User: What surface does this minibinder cover on its target, a DUF4364 family protein from Bacillota?

Target: MIHDENTNNKLLVLFVLEKLEMPVSEDLLLEMCSIDNNWIPYLYCKQVINEIIQSGLATKISSQSSRTPLVSLTSDGRICLAHFYNDIPLSTQDEVKEFVKQHRINYRKKQEFISDYFKNNDGSYTVSLKIMEVTQTLIDLKLVVATRAIATSIAANWNEKAPEVYRMLYEQLVEN

Starting binder: MSRVSELSEEDVRYLRRFIRKWREKFRRRGVSDEEAYEKIKEMVPPDQRAAIEVLRKEIEEEE

Co-folded model of the target and the binder:
Amino acid sequence: MIHDENTNNKLLVLFVLEKLEMPVSEDLLLEMCSIDNNWIPYLYCKQVINEIIQSGLATKISSQSSRTPLVSLTSDGRICLAHFYNDIPLSTQDEVKEFVKQHRINYRKKQEFISDYFKNNDGSYTVSLKIMEVTQTLIDLKLVVATRAIATSIAANWNEKAPEVYRMLYEQLVEN
Amino acid sequence: MSRVSELSEEDVRYLRRFIRKWREKFRRRGVSDEEAYEKIKEMVPPDQRAAIEVLRKEIEEEE
């Protein structure tokens, strides 16, 4: 197999997905590979992510909300990576492993506690807040707020506050 | 050749975040901004280097 830069970039993205061991948003994947580490230039990374999804090496779960869909490795992607694993430079492999190890808990929390917001026709904002557990949604909340600043603050605090909000709802509505 | 006017609004936002993030990394290492921007230009494909220089100037004027 002739390995060009694009093929090597695909292998790298597959390797990152494998080491994360959970689905990630496309935005987070772009941030990791391009902004945070410059492993792949942004425009190439954007293209590579689309190509691995279209070829069935990764899969994309579209949301009916405006948030970025999640990307996960398929069995075909795992097989591809296993065949060509050694084509990834060892130094790059070590960089990916170390980065993922240091940030894995934060990325997992972000995957399980999902927040987004969008502007409504009347100028207000709707904030979408979710708690996801593997294959099911435990909480799906929509809040209408007046300003983008309020929406941004709520969305930014969701990762930290979501478990307590779930507990409070359970306590108020189920436990008397 | 990639120029700023040819980039989408999303791509411009990415490149600005990229520039600021790496400039901060180099600052923490004690690297001058001038040297940092030269390193940043070397980190992108040659056809994006002109865009980095334009965005650098815009960022500095905003600050």
């Amino acid at each position: 197999m002739i390995h060009d830069e694009n093929t090597n970039n695909k292998l790298l993205v597959l390797f990152v997905l494998e080491k994360l061991e959970m689905p990630v948003s496309e935005d987070l994947l772009l941030e990791m590979c391009s902004i945070d580490n410059n492993w792949i230039p942004y425009l190439y990374c954007k293209q590579v992510i689309n190509e691995i999804i279209q070829s069935g090496l990764a899969t994309k779960i579209s949301s009916q909300s405006s948030r970025t869909p999640l990307v996960s490795l398929t069995s075909d992607g795992r097989i591809c990576l296993a065949h060509f694993y050694n084509d990834i430079p060892l130094s790059t492999q070590d960089e990916v492993k170390e980065f993922v190890k240091q940030h894995r808990i934060n990325y997992r929390k972000k995957q399980e506690f999902i927040s987004d917001y969008f502007k409504n026709n009347d100028g207000s904002y709707t904030v979408s807040l979710k708690i996801m557990e593997v294959t099911q949604t435990l909480i799906d909340l929509k809040l209408v707020v007046a300003t983008r600043a309020i929406a941004t603050s709520i969305a930014a605090n969701w990762n930290e506050k979501a478990p307590e909000v779930y507990r409070m709802l359970y306590e108020q509505l189920v436990e008397n | 050749m990639s120029r700023v006017s040819e980039l989408s609004e999303e791509d411009v936002r990415y490149l600005r975040r990229f520039i600021r993030k790496w400039r901060e990394k180099f600052r923490r290492r004690g690297v001058s901004d001038e040297e940092a921007y030269e390193k940043i230009k070397e980190m992108v494909p040659p056809d994006q280097r002109a865009a980095i220089e334009v965005l650098r100037k815009e960022i500095e004027e905003e600050e």

Advisor: The site is a mostly helical stretch of the target, from E26 to K46. It combines acidic residues (E26, D27, E31, D36), hydrophobic and aromatic ones (L30, I35, Y42, L43, Y44), a loop carrying N37, N38 and P41, and the basic K46. All structures and binding effects described here are computed, with none measured. Each mutant is compared with the template, the best design so far, beginning with the starting binder.

User: What does F18I+Q48S do to the binder?

Advisor: Predicted affinity is lower. The mutations swap an aromatic ring in helix 1 for a branched side chain and shorten a polar one in helix 3. Neither the starting binder nor this mutant has a reliable placement on the target, so contacts cannot explain the drop.

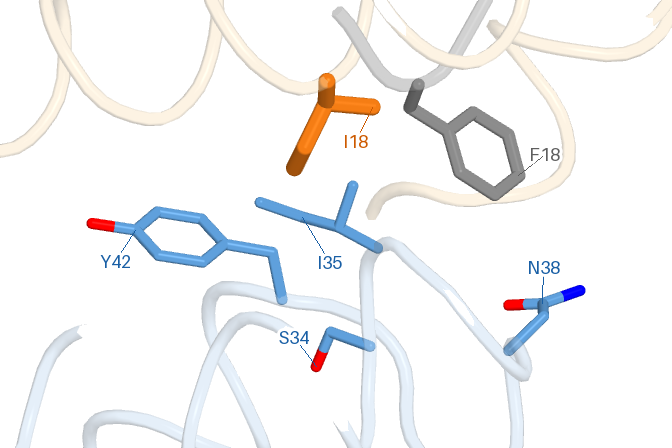
F18I near target S34, I35, N38 and Y42, with the old side chain gray, the new one orange and target residues blue. Throughout, dashed lines are the polar contacts of just the one model drawn; a bond that most other predictions lack is treated as absent in the text.

User: What about Y14R, also in helix 1?

Advisor: It ranks lower. A flexible, positively charged side chain replaces the aromatic one, and the binder's position remains uncertain.

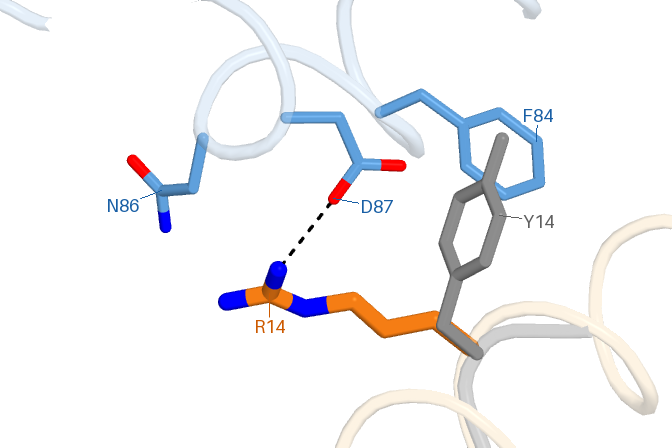
Y14R with target F84, N86 and D87, the old binder overlaid on the new pose.

User: And Y14L at the same position?

Advisor: This mutant is a poorer predicted binder than the template. Leucine offers a hydrophobic side chain without a ring, but there is no trustworthy pose to interpret.

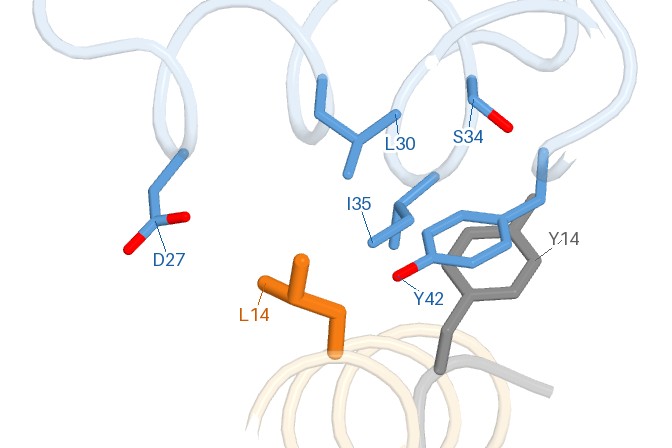
Y14L beside target D27, L30, S34, I35 and Y42.

User: How does E10F fare?

Advisor: It is predicted to be deleterious. Trading a negative charge in helix 1 for a bulky ring leaves the docking unresolved, so the cause is unknown.

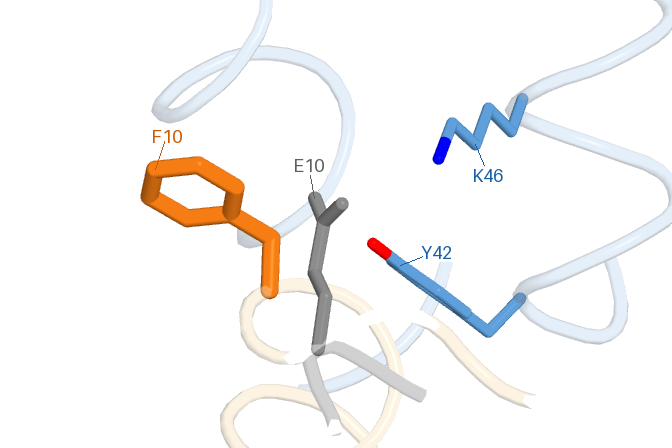
E10F with target Y42 and K46.

User: What happens with D11W+P45Y?

Advisor: The pair ranks lower. It adds large aromatics to helix 1 and to the loop before helix 3, without settling the binder on the target. The starting sequence remains the template.

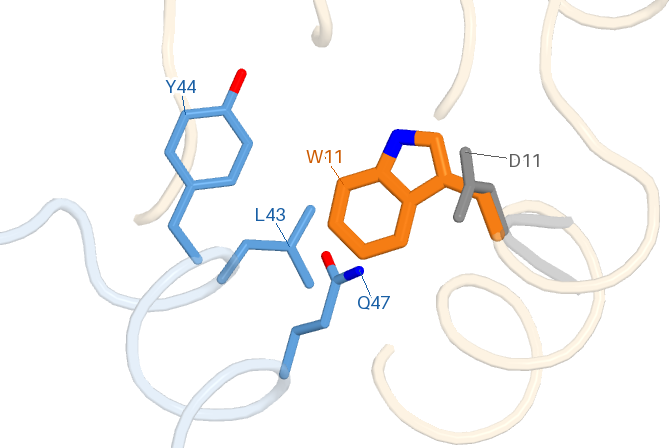
D11W with target L43, Y44 and Q47, the old binder superposed on the new pose.

User: What is the effect of Y14F+V44Q?

Advisor: Predicted affinity is much higher, and this mutant becomes the template. The binder now adopts a well-defined pose, with F14 nestled against target D27, L30, I35 and Y42. Its Q44, in a loop, only grazes target N38, P41 and Y42.

Phenylalanine is tyrosine without the hydroxyl, which may suit a partly hydrophobic patch where a buried polar group would need a partner. The two mutations arrive together, though, so neither can take sole credit.

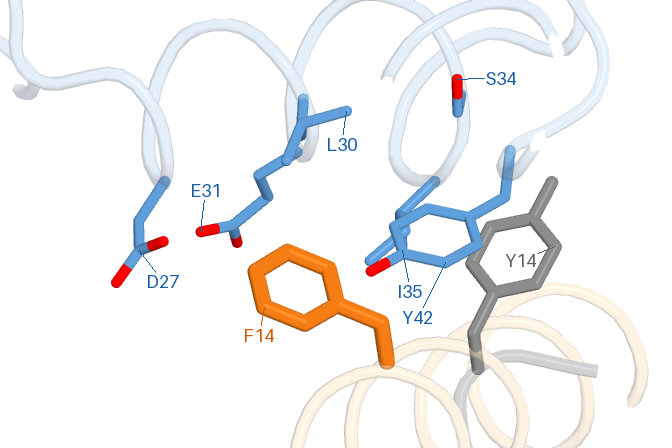
Y14F among target D27, L30, E31, S34, I35 and Y42.

User: How does D47R in helix 3 compare?

Advisor: It ranks far lower. The binder's D47 only brushes target Y44, yet with arginine there is no longer a dependable pose. So slight a contact does not explain the loss. Aspartate often stabilizes the start of a helix, so the effect may lie within the binder.

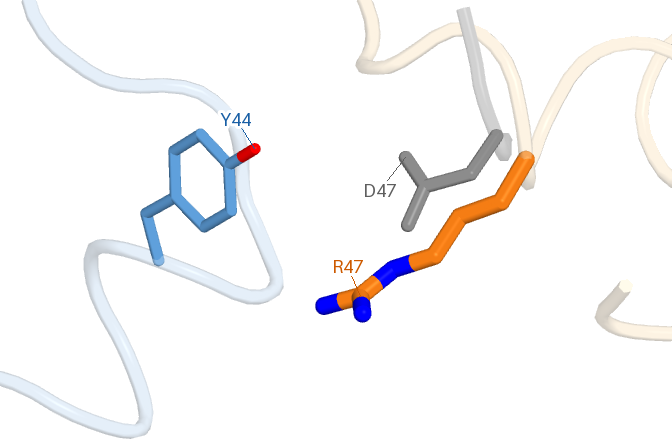
D47R next to target Y44.

User: What about K21S+M43E?

Advisor: The combination is predicted to be deleterious. In helix 1, the binder's K21 lies against target I35 and D36 and forms a salt bridge with D36, whereas the short serine hardly reaches I35. In helix 2, M43 rests on target N38, while glutamate only skims P41. Losing either the charge pair or the methionine packing could account for the result.

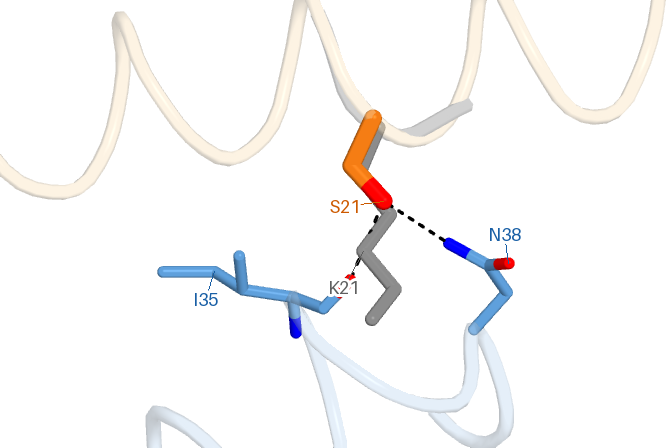
K21S with target I35 and N38, the old binder overlaid on the new pose.

User: What does the charge reversal E10R do?

Advisor: It gives a better predicted binder and is carried forward. The binder's E10 sits close to target D27, putting two negative charges together, while R10 forms a salt bridge with that residue. Turning repulsion into attraction is the likely reason for the gain.

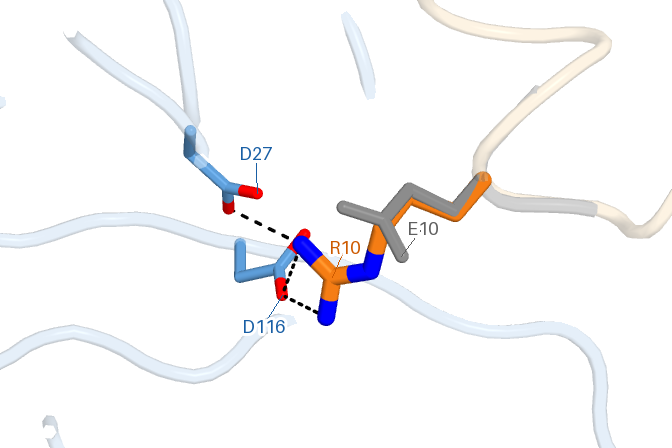
E10R with target D27 and D116, the old binder superposed on the new pose.

User: And D11E, one residue along?

Advisor: Predicted affinity is much lower. The binder's D11 packs against target Y42, hydrogen-bonds to it and makes a salt bridge with K46. Glutamate keeps the charge but is one carbon longer, and the placement becomes unreliable. This suggests that the carboxylate's exact reach matters.

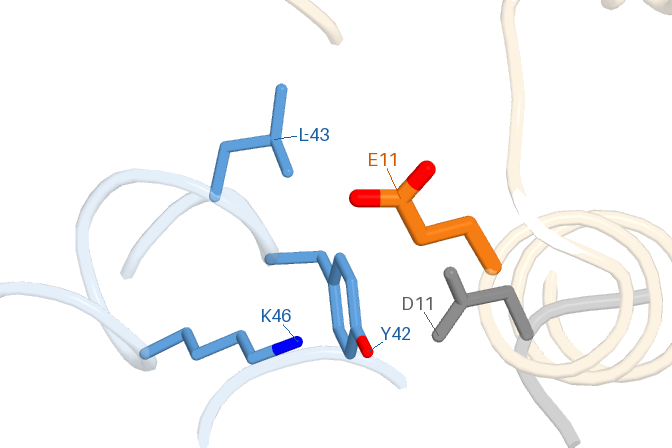
D11E beside target Y42, L43 and K46.

User: How does S2V+R17K turn out?

Advisor: It ranks higher and takes over as the template. Near the binder's N-terminus, S2 has no persistent contact, while V2 leans on the hydrophobic target L43. In helix 1, R17 only just meets target I35, while K17 packs against it and forms a salt bridge with E31. Both changes look useful, but their contributions cannot be separated.

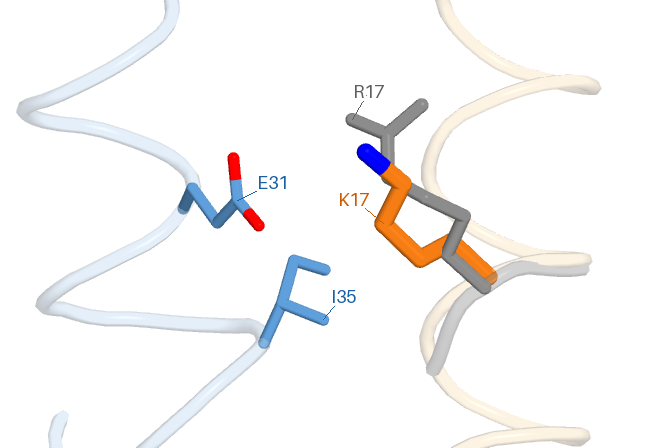
R17K with target E31 and I35.

User: What comes of K21Y+W22L?

Advisor: This is a far poorer predicted binder, with no convincing pose. Tyrosine cannot reproduce the salt bridge from binder K21 to target D36. The binder's W22 hydrogen-bonds to the backbone of target I35 and lies against N37 and N38, but leucine is smaller and has no side-chain donor. Either loss could be responsible.

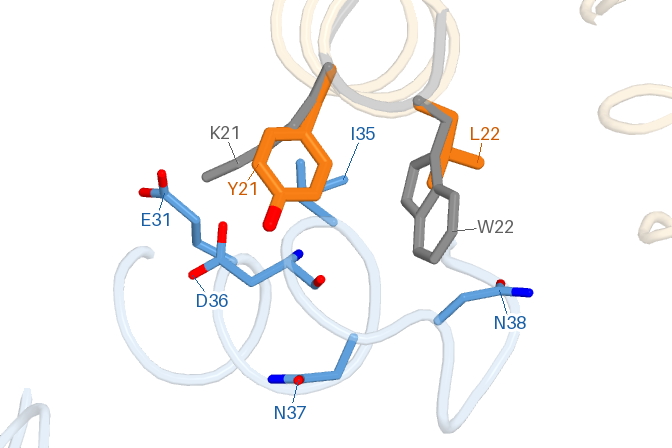
K21Y+W22L with target E31, I35, D36, N37 and N38, the mutant overlaid on the template's pose.

User: And D11W+F14L?

Advisor: The pair is predicted to be strongly deleterious, and the docking becomes uncertain. Tryptophan removes the carboxylate that engages target Y42 and K46. Leucine removes the ring that spans target D27, L30, E31, I35 and Y42. Two neighboring anchors change at once, so the cost of each is unclear.

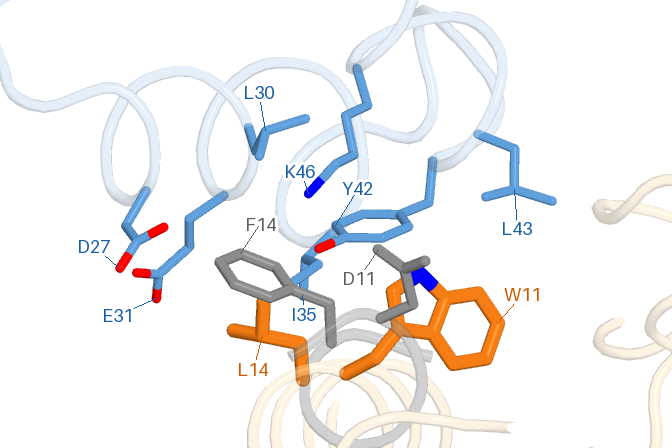
D11W+F14L amid target D27, L30, E31, I35, Y42, L43 and K46.

User: What is the prediction for K17R+P45E?

Advisor: It ranks much lower. Back at position 17, arginine makes only glancing contact with target E31 and I35, without lysine's salt bridge. In the binder's loop, P45 sits against target P41 and Y44, while glutamate keeps only Y44.

The binder's Q44 gains a hydrogen bond to the backbone of target Y42, but V2 and L7 both come off target L43. The interface appears to shift, perhaps partly because the loop loses proline's rigidity.

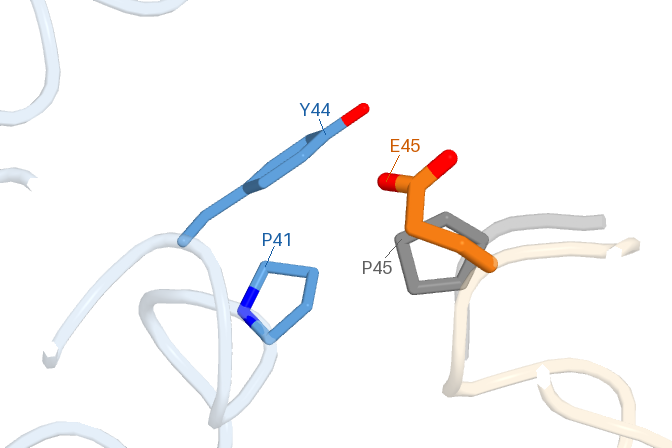
P45E beside target P41 and Y44.

User: What about K17F alone?

Advisor: Predicted affinity is far lower. Phenylalanine still packs against target E31 and I35, but cannot form the salt bridge with E31. Packing alone seems insufficient here, and since arginine also lacks that bridge in these models, how the charge is placed probably matters too.

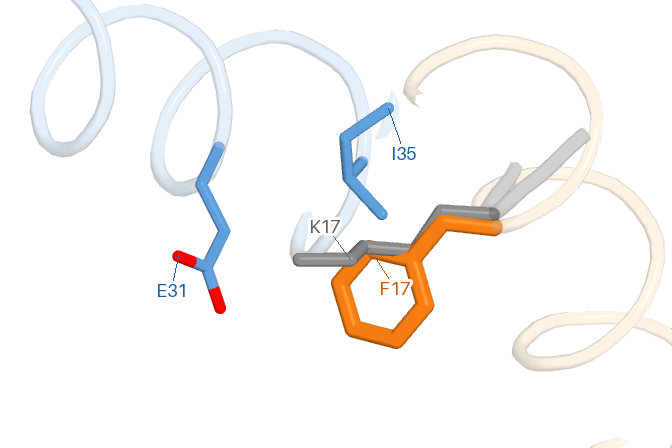
K17F with target E31 and I35.

User: How does L7N, in the loop before helix 1, affect the binder?

Advisor: It makes a much poorer predicted binder. L7 packs against target L43, while the polar asparagine only brushes K46. Other binder residues lose their target partners as well: V2 leaves L43, L15 leaves Y42 and F18 leaves N38. This leucine may therefore help seat both the N-terminal segment and helix 1.

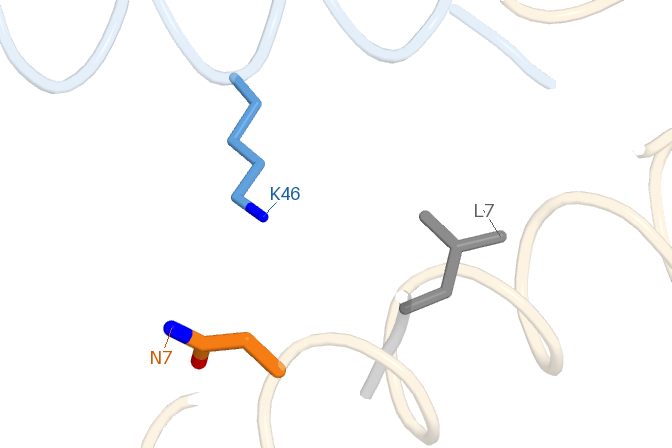
L7N with target K46, the old binder overlaid on the new pose.

User: What does F14H+Q44V do?

Advisor: It ranks lower. Histidine keeps contact with target I35 and Y42 and adds a hydrogen bond to Y42, but gives up D27, L30 and E31. The restored valine at binder position 44 loses glutamine's light contacts. The smaller, more polar ring may cover the patch less well, although the loop mutation could also contribute.

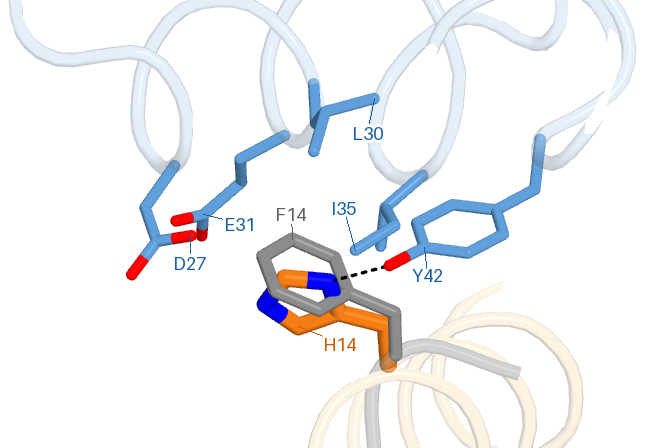
F14H among target D27, L30, E31, I35 and Y42.

User: And D11A?

Advisor: It is predicted to be highly deleterious. Alanine still touches target Y42, but the hydrogen bond to it and the salt bridge with K46 disappear, and binder V2 slips off target L43. Together with D11E, this suggests that the position needs both aspartate's charge and its length.

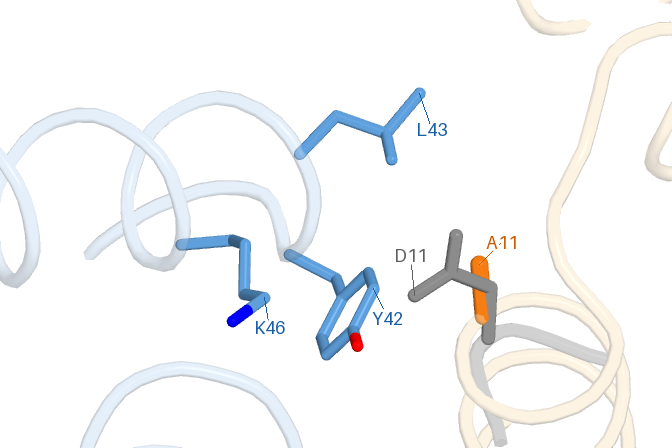
D11A beside target Y42, L43 and K46.

User: Which design is best overall, and what does this target want from a binder?

Advisor: The best carries S2V+E10R+Y14F+R17K+V44Q. It ranks far higher than the starting binder and has a confidently modelled interface.

Final binder: MVRVSELSERDVRFLRKFIRKWREKFRRRGVSDEEAYEKIKEMQPPDQRAAIEVLRKEIEEEE

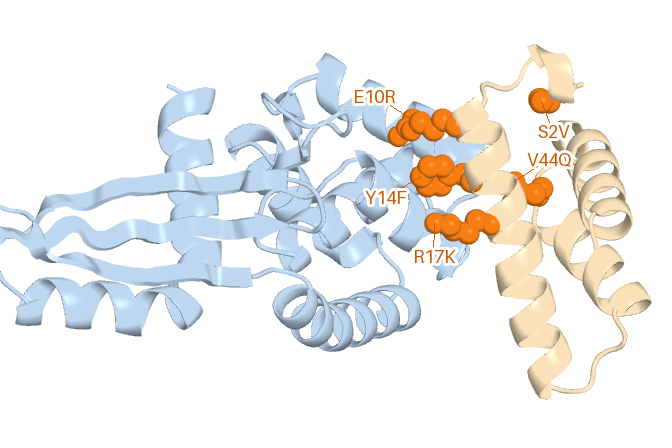
The final complex, with the target pale blue, the binder pale orange and side chains that differ from the start as orange spheres.

The predictions favor a helix with a hydrophobic center flanked by matched charges. On the binder, F14 covers the patch around target L30, I35 and Y42, supported by L15 and F18. Positive side chains face the target's acids: R10 pairs with E26 and D27, K17 with E31, and K21 with D36. The short, acidic D11 meets target Y42 and K46.

Around that center, binder W22 and K25 hydrogen-bond to the target backbone at I35 and D36, respectively. Hydrophobic V2 and L7, along with Q48, cover target L43, while M43 rests on target N38 and P45 on target P41 and Y44.

Single mutations argue against a negative charge at binder position 10, lengthening or removing the acid at 11, phenylalanine at 17, asparagine at 7 and arginine at 47. Keeping K21, W22, M43 and P45 also looks favorable, though that evidence comes only from paired mutations.